Scientist: A tryptophan sits in a loop at this site on the target, a Glu S.griseus protease inhibitor-like protein from flowering plants (Mesangiospermae).

The target sequence is: MHISSPPKYITKQYWKDSWPELVGAKGTEAEATIESENHLVNAVIVKEGMFVTADFRCDRVRVWVNKRGIVTRVPVIG

The starting minibinder, 76 residues long, is: NGKPDGPATEEEQVEPFRRMIQEFKAMVENGEEPEEIEQFAKFVLKLFDLAIKAMPSKALRELKEEFERLVEEARQ

Backbone model:
């Protein structure tokens, strides 16, 4: 077996702007995953029911969680 | 973590895009793989489109046009 770097497309799903696979994950796990996969963004945990601004930031991902800290919406850049 | 932001100022909206453009220029200058450069360009352009749709801004449109020119130059 040839030991080499993983194929680029595997380690580089490249500059993601959404994480549908994280719905149902723990919010803290989702935060860590998002920031590890895209170093240009910061993840911010937001509890369902909180008010947020109606703006767009290309370096922010809101991670909406329920009372148990479980992700309830697809995290997306905005 | 429970830190909702106030509305972004024009500079707060624009500055992260300037940083992304500088990242693009660095990738080109460093001779990174053309496929990687192209994928980053597409990502940044998608974010420009999302930002302009959400908060239309002359500054963002002009910056996007500047970036498009840089991308085209890099493809040659």
């Amino acid at each position: 077996m040839h030991i080499s770097s993983p194929p680029k497309y595997i380690t580089k799903q490249y500059w993601k702007d959404s994480w549908p696979e994280l719905v149902g994950a723990k919010g803290t796990e989702a935060e860590a995953t998002i920031e590890s996969e895209n170093h240009l963004v910061n993840a911010v945990i937001v509890k369902e029911g909180m008010f947020v601004t109606a703006d767009f930031r290309c370096d922010r991902v809101r991670v909406w969680v329920n009372k148990r800290g479980i992700v309830t919406r697809v995290p997306v850049i905005g | 973590n429970g830190k909702p932001d106030g509305p972004a100022t024009e500079e707060e909206q624009v500055e992260p895009f300037r940083r992304m453009i500088q990242e693009f220029k660095a990738m080109v200058e460093n001779g990174e793989e053309p496929e990687e450069i192209e994928q980053f360009a597409k990502f940044v352009l998608k974010l420009f489109d999302l930002a302009i749709k959400a908060m239309p801004s002359k500054a963002l449109r002009e910056l996007k046009e500047e970036f498009e020119r840089l991308v085209e130059e890099a493809r040659q």

How do they meet?

Colleague: That tryptophan, Trp15, lies against the binder's second helix, as do target Phe56 and Ile77. The first helix covers target Cys58, and the N-terminal loop runs past target Thr53. All structures and outcomes here are computed, not measured.

Scientist: Take binder Gln13 to Met, Phe40 to Tyr and Leu47 to Ala. Gln13 grazes target Phe56, Phe40 rests on target Trp15 and Leu40, and Leu47 on target Cys58 and Ile77. What happens?

Colleague: The mutant ranks far worse than the start, with no reliable placement on the target. Shortening Leu47 may leave a hydrophobic cavity, but the three mutations can't be judged separately.

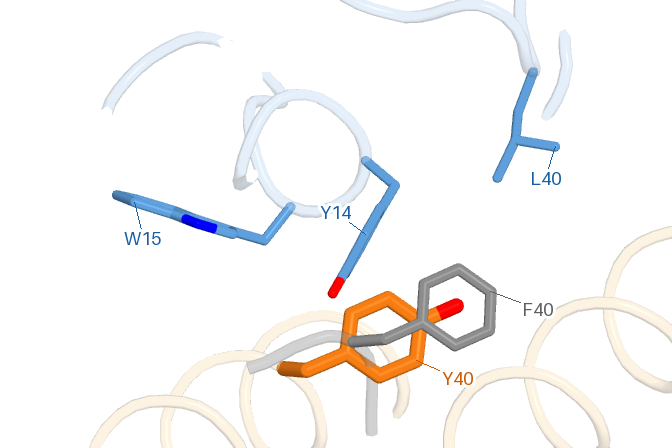
Binder Phe40 to Tyr, with the old side chain gray, the new one orange, and target Tyr14, Trp15 and Leu40 blue. Each close-up shows one of several predicted models, with close polar atoms joined by dashes; the text counts only contacts that most of the models share.

Scientist: What about Glu36 to Gln in the second helix, where Glu forms a salt bridge with target Lys12?

Colleague: It ranks about the same, so the start remains the current lead. Gln lies against target Trp15, perhaps offsetting the lost charge pair.

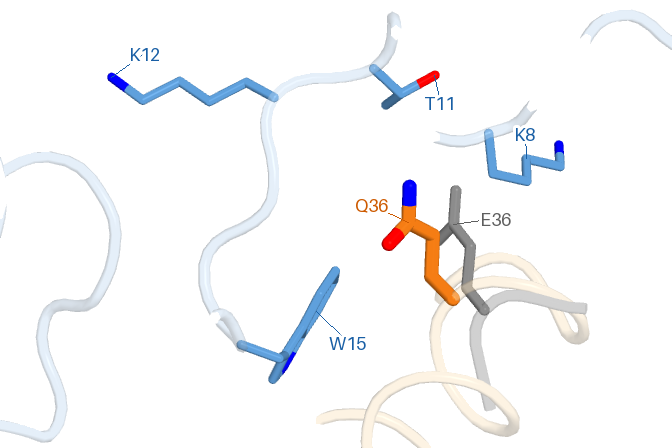
Binder Glu36 to Gln, with target Lys12 and Trp15.

Scientist: And Phe17 to Met, Glu36 to Arg and Leu50 to Ile? The originals touch target Cys58, Lys12 and Phe56, respectively.

Colleague: Together they are predicted to diminish binding. Met17 and Ile50 keep their partners, while Arg36 meets target Trp15. The new shapes may fit less snugly, but the contacts don't identify a cause.

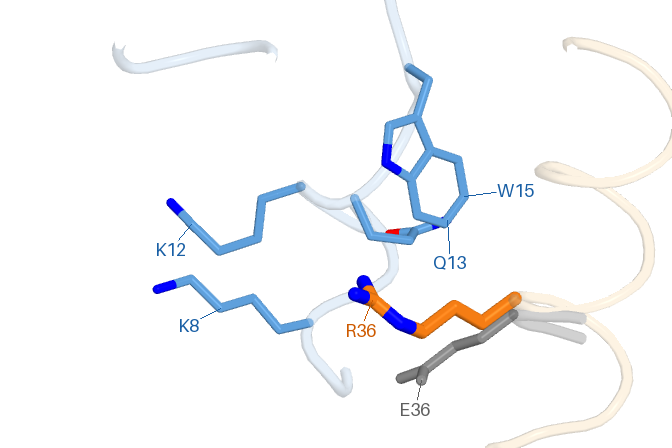
Binder Glu36 to Arg, with target Lys12 and Trp15.

Scientist: Binder Glu33, in a loop, just brushes target Lys8. How does Glu33 to Gln fare?

Colleague: Predicted binding is essentially unchanged, and it isn't kept. Gln33 has no lasting target contact, suggesting a peripheral position, though binder Gln13 gains a hydrogen bond to the backbone of target Phe56.

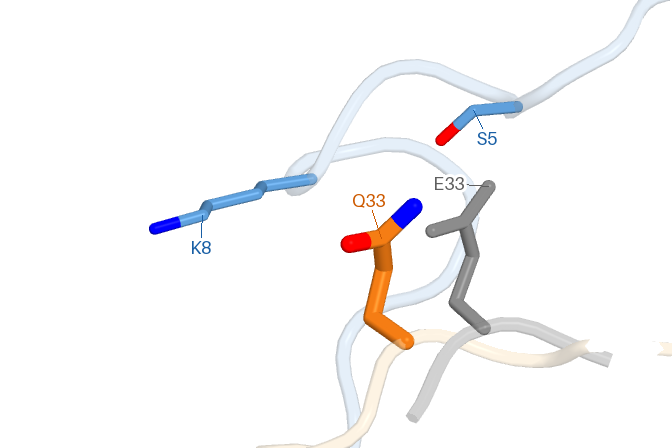
Binder Glu33 to Gln, with target Ser5 and Lys8.

Scientist: Consider Met20 to Val, Glu23 to Pro and Lys46 to Arg. Met20 covers target Leu40 and Cys58, Glu23 skims target His39, and Lys46 pairs with target Asp17.

Colleague: This mutant is expected to be a weaker binder. Arg46 keeps the salt bridge, but Val20 loses target Leu40, which Pro23 hardly reaches. Salt bridges to target Arg57 and Arg60 also go. Proline and valine both suit helices poorly, so the first helix may be disturbed.

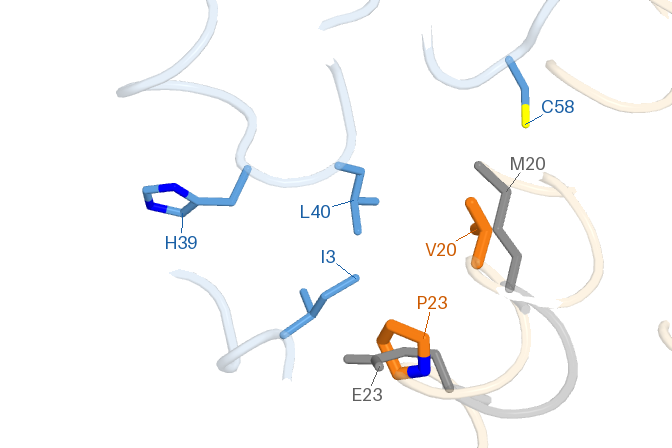
Binder Met20 to Val and Glu23 to Pro, with target His39, Leu40 and Cys58.

Scientist: Suppose Met20 to Val comes with Pro4 to Trp and Phe43 to Asp. Pro4 has no regular partner, while Phe43 sits against target Trp15 and Ile77.

Colleague: That is predicted to destabilize the complex greatly. The binder shifts, with Trp4 reaching target Asn42 and Val44, and Val20 moving to target Trp15. Asp43 still touches Trp15 but lies near target Asp17, so charge repulsion plausibly contributes.

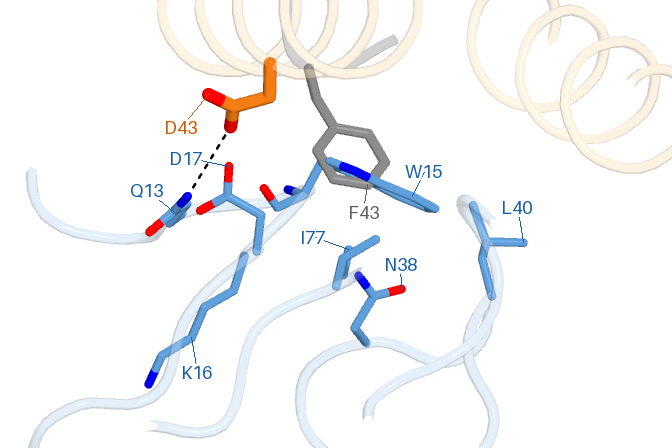
Binder Phe43 to Asp, with target Trp15, Asp17 and Ile77.

Scientist: What of Lys3 to Asn, Phe40 to Leu and Leu50 to Lys? Lys3 has no settled contact, Phe40 touches target Trp15 and Leu40, and Leu50 touches target Phe56.

Colleague: The mutant ranks better and becomes the current lead. Asn3 stays free, binder Leu40 keeps target Trp15, and binder Asp5 loses its salt bridge to target Arg60. Lys50 still lies on Phe56 and also pairs with target Asp17. Its hydrocarbon stem and charged tip may suit that mixed surface, though its contribution isn't isolated.

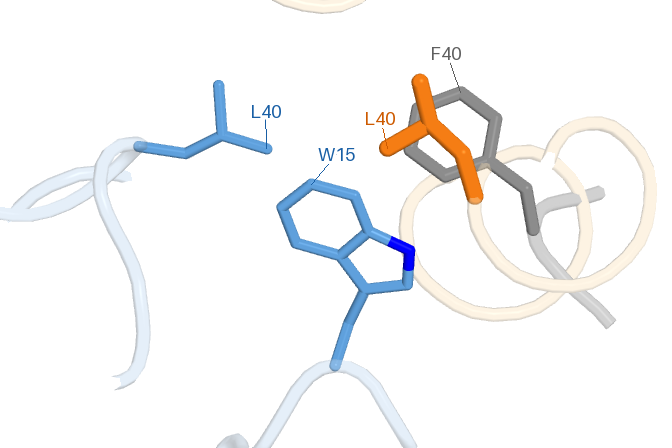
Binder Phe40 to Leu, with target Trp15 and Leu40.

Scientist: In this lead, Glu36 only grazes target Trp15. What does Glu36 to Val do?

Colleague: The ranking hardly moves, and the lead stands. Val rests against target Lys12, apparently to little benefit.

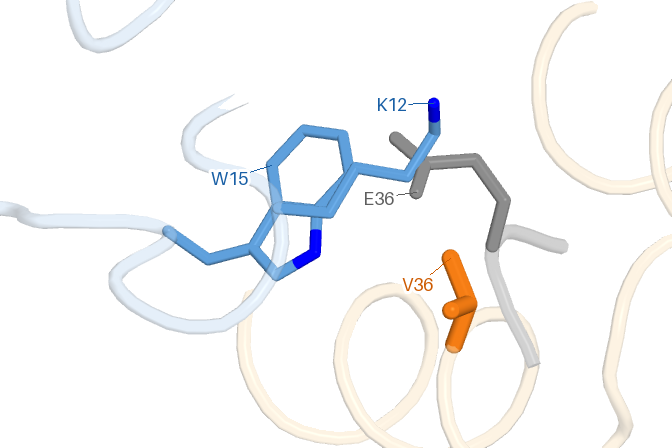
Binder Glu36 to Val, with target Lys12 and Trp15.

Scientist: And Glu36 to Asp with Glu12 to Lys, where the first helix lightly touches target Arg57?

Colleague: Expected binding is about the same, so neither is kept. Binder Lys12 skims Arg57, and Asp36 skims target Lys12. Such marginal contacts may explain why even a charge reversal is tolerated.

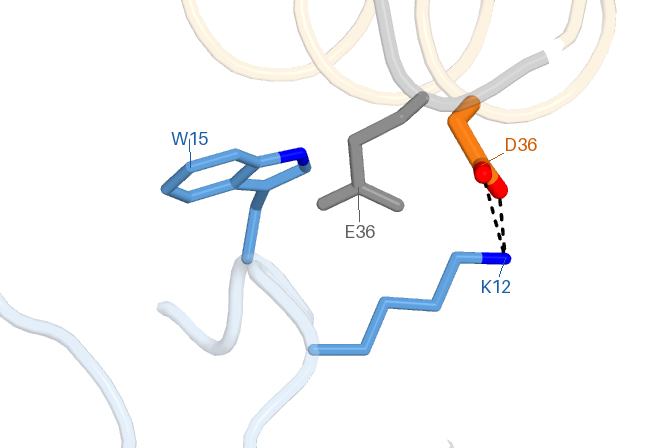
Binder Glu36 to Asp, with target Lys12 and Trp15.

Scientist: Take Asp5 to Asn and Pro16 to Asn. Asp5, in the loop, brushes target Thr53, and Pro16, in the first helix, sits on target Cys58 and Asp59.

Colleague: The pair is predicted to boost binding and joins the current lead. Asn16 keeps both partners, and Asn5 meets target Val44. Binder Asn3 and Gly6 gain backbone hydrogen bonds to target Arg57, and Pro4 to target Arg60, although Lys50 loses its salt bridge. Either mutation might let the loop settle closer.

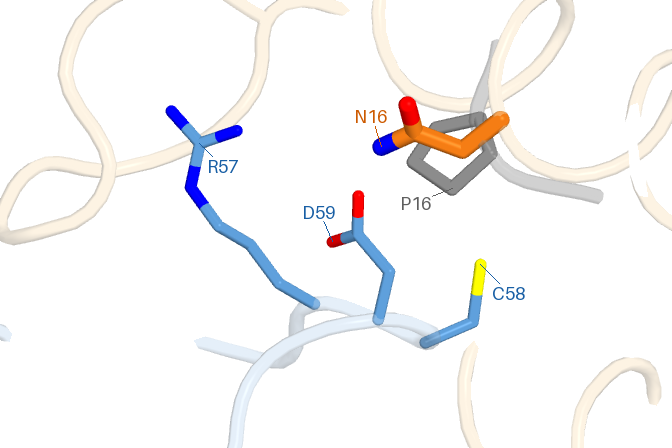
Binder Pro16 to Asn, with target Arg57, Cys58 and Asp59.

Scientist: How about Met27 to Arg, Leu47 to Val and Ala51 to Trp? Met27 contacts target Trp15, Leu47 target Cys58 and Ile77, and Ala51 target Phe56.

Colleague: A much weaker binder is expected, and no trustworthy bound arrangement emerges. Added charge, a shorter side chain at 47 or crowding at 51 could each spoil hydrophobic packing.

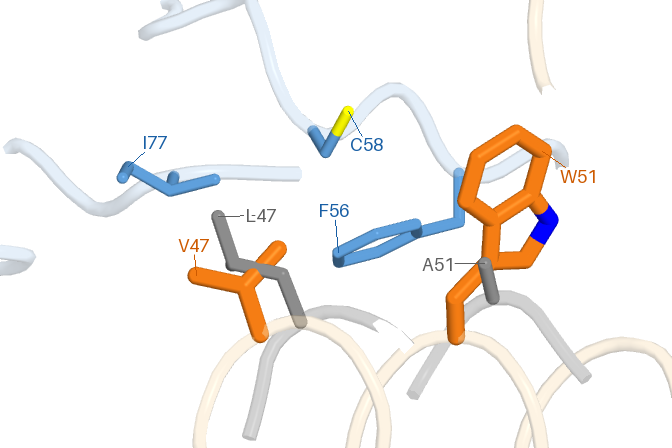
Binder Leu47 to Val and Ala51 to Trp, with target Phe56, Cys58 and Ile77.

Scientist: What about Pro7 to Phe with Lys50 to Ile? Pro7 lies on target Thr53 and Asp55, with a backbone hydrogen bond to Arg57, and Lys50 lies on target Phe56.

Colleague: It ranks about level with the current lead, which stays. Both replacements preserve those contacts, though binder Gly6 loses a hydrogen bond to target Arg60. Extra hydrophobicity seems to add little here.

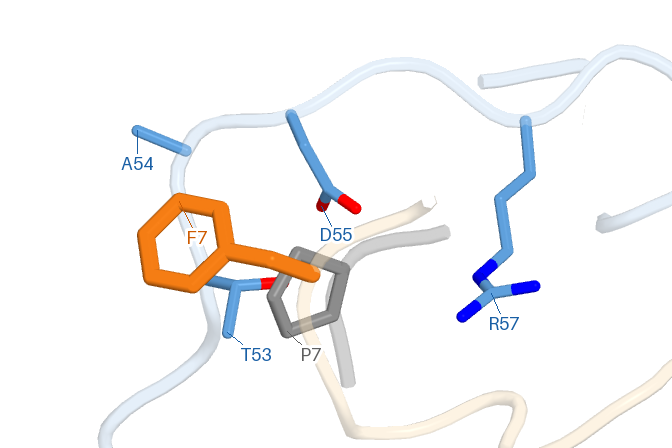
Binder Pro7 to Phe, with target Thr53, Asp55 and Arg57.

Scientist: And Asn16 to Phe, at the position facing target Cys58 and Asp59?

Colleague: This is predicted to diminish binding sharply. Phe keeps only Cys58, binder Arg19 loses its salt bridge to Asp59, and Pro7 parts from target Thr53 and Arg57. The ring is probably too bulky where Pro and Asn both fit.

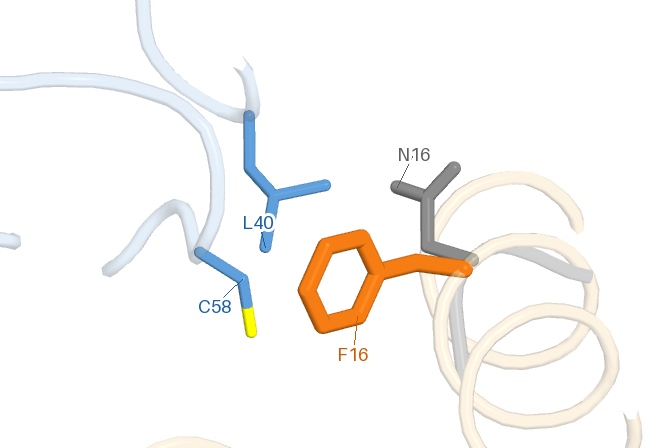
Binder Asn16 to Phe, with target Leu40 and Cys58 and the old binder overlaid on the new pose.

Scientist: Consider Met27 to Leu and Gln39 to Arg. Met27 touches target Trp15, while Gln39, in the second helix, rests on target Tyr14 and hydrogen-bonds to the target backbone at Lys12 and Tyr14.

Colleague: That mutant ranks far worse. Leu27 keeps Trp15 and adds target Thr11, but Arg39 loses the hydrogen bonds and merely grazes Trp15. The missing amide is a plausible cause, though Leu27 may contribute.

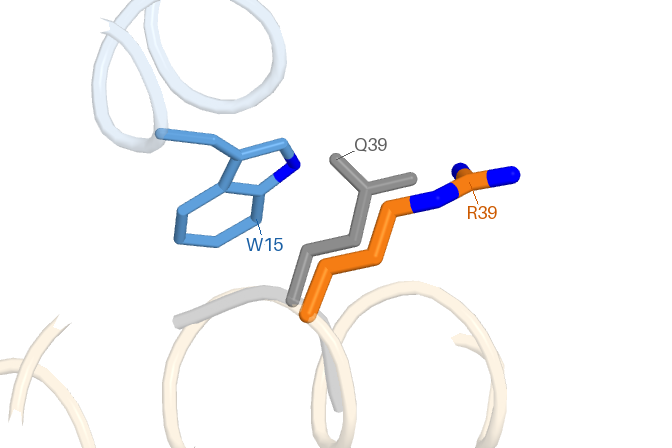
Binder Gln39 to Arg, with target Trp15 and the old binder overlaid on the new pose.

Scientist: What follows from Gly6 to Pro and Gln13 to Lys? Gly6 makes backbone hydrogen bonds to target Arg57 and Arg60, and binder Gln13 bonds to the backbone of target Phe56.

Colleague: They are predicted to destabilize the complex. Pro6 only skims target Thr53, Lys13 scarcely reaches Phe56, and binder Asn3, Pro4 and Pro7 lose backbone bonds too. Proline lacks glycine's backbone NH and flexibility, which may unseat the loop, while lysine may be a poor substitute for the amide.

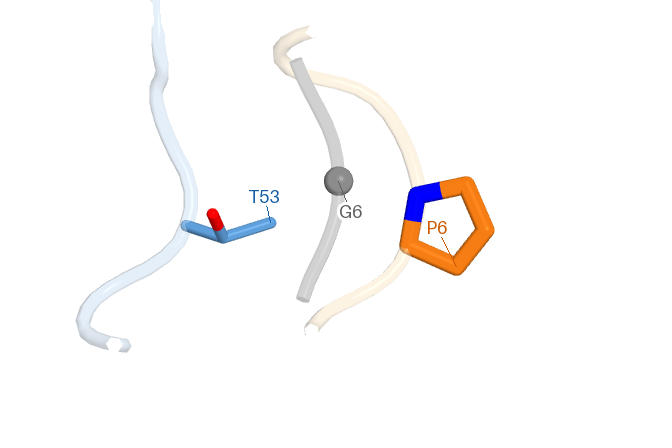
Binder Gly6 to Pro, with target Thr53.

Scientist: And Phe43 to Met? The ring now contacts target Trp15, Asp17 and Ile77.

Colleague: This mutant is expected to be a stronger binder and becomes the current lead. Met keeps Trp15 and Asp17, and binder Leu47 gains target Phe56, although some contacts with target Arg57 and Asp59 go. A flexible, uncharged side chain may let the helix seat better.

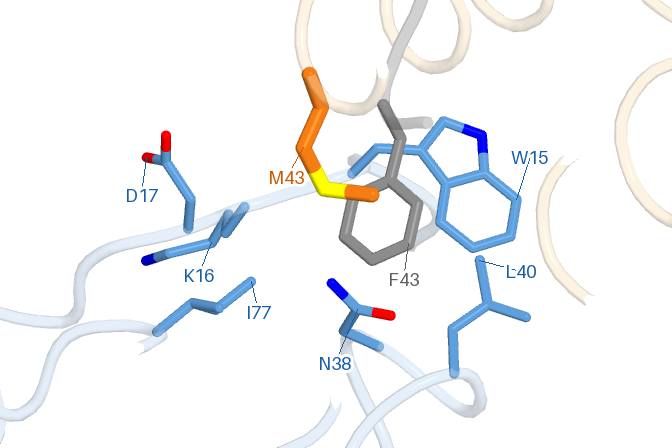
Binder Phe43 to Met, with target Trp15, Asp17 and Ile77.

Scientist: Which design is best overall?

Colleague: That one, which ranks far better than the start and has a confidently predicted interface. It carries Lys3 to Asn, Asp5 to Asn, Pro16 to Asn, Phe40 to Leu, Phe43 to Met and Leu50 to Lys.

Its sequence is: NGNPNGPATEEEQVENFRRMIQEFKAMVENGEEPEEIEQLAKMVLKLFDKAIKAMPSKALRELKEEFERLVEEARQ

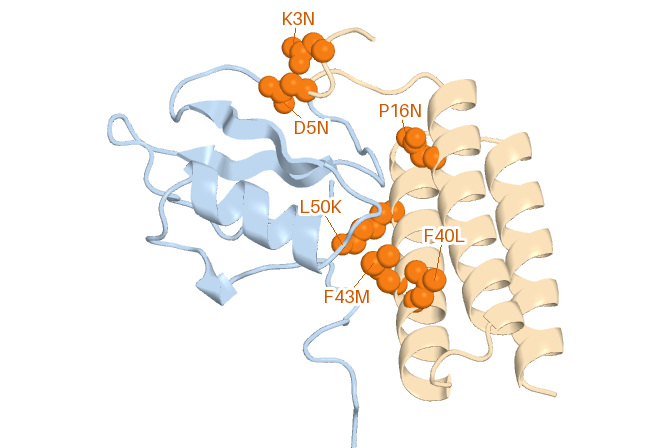
The final complex, with the target pale blue, the binder pale orange and side chains that differ from the start as orange spheres.

Scientist: So what does this target want from a binder?

Colleague: The predictions favor aliphatic side chains around target Trp15, supplied by binder Met27, Leu40 and Met43. Binder Phe17, Met20 and Leu47 cover target Cys58, while Leu47, the stem of Lys50 and the small Ala51 meet target Phe56. Binder Lys46 offers target Asp17 a positive charge.

They also favor a loop at binder positions 4 to 6, glycine included, that makes backbone hydrogen bonds with the target strand bearing Arg60 and Arg62. Amides appear to suit binder positions 5, 13 and 16, where they form hydrogen bonds, and 39, beside target Tyr14. Binder positions 12, 33 and 36 look tolerant.

The clearest thing to avoid is a bulky ring at 16. With less certainty, because those mutations come in groups, the predictions disfavor negative charge at 43, shorter side chains at 20 or 47, arginine at 39, and proline at 6 or 23.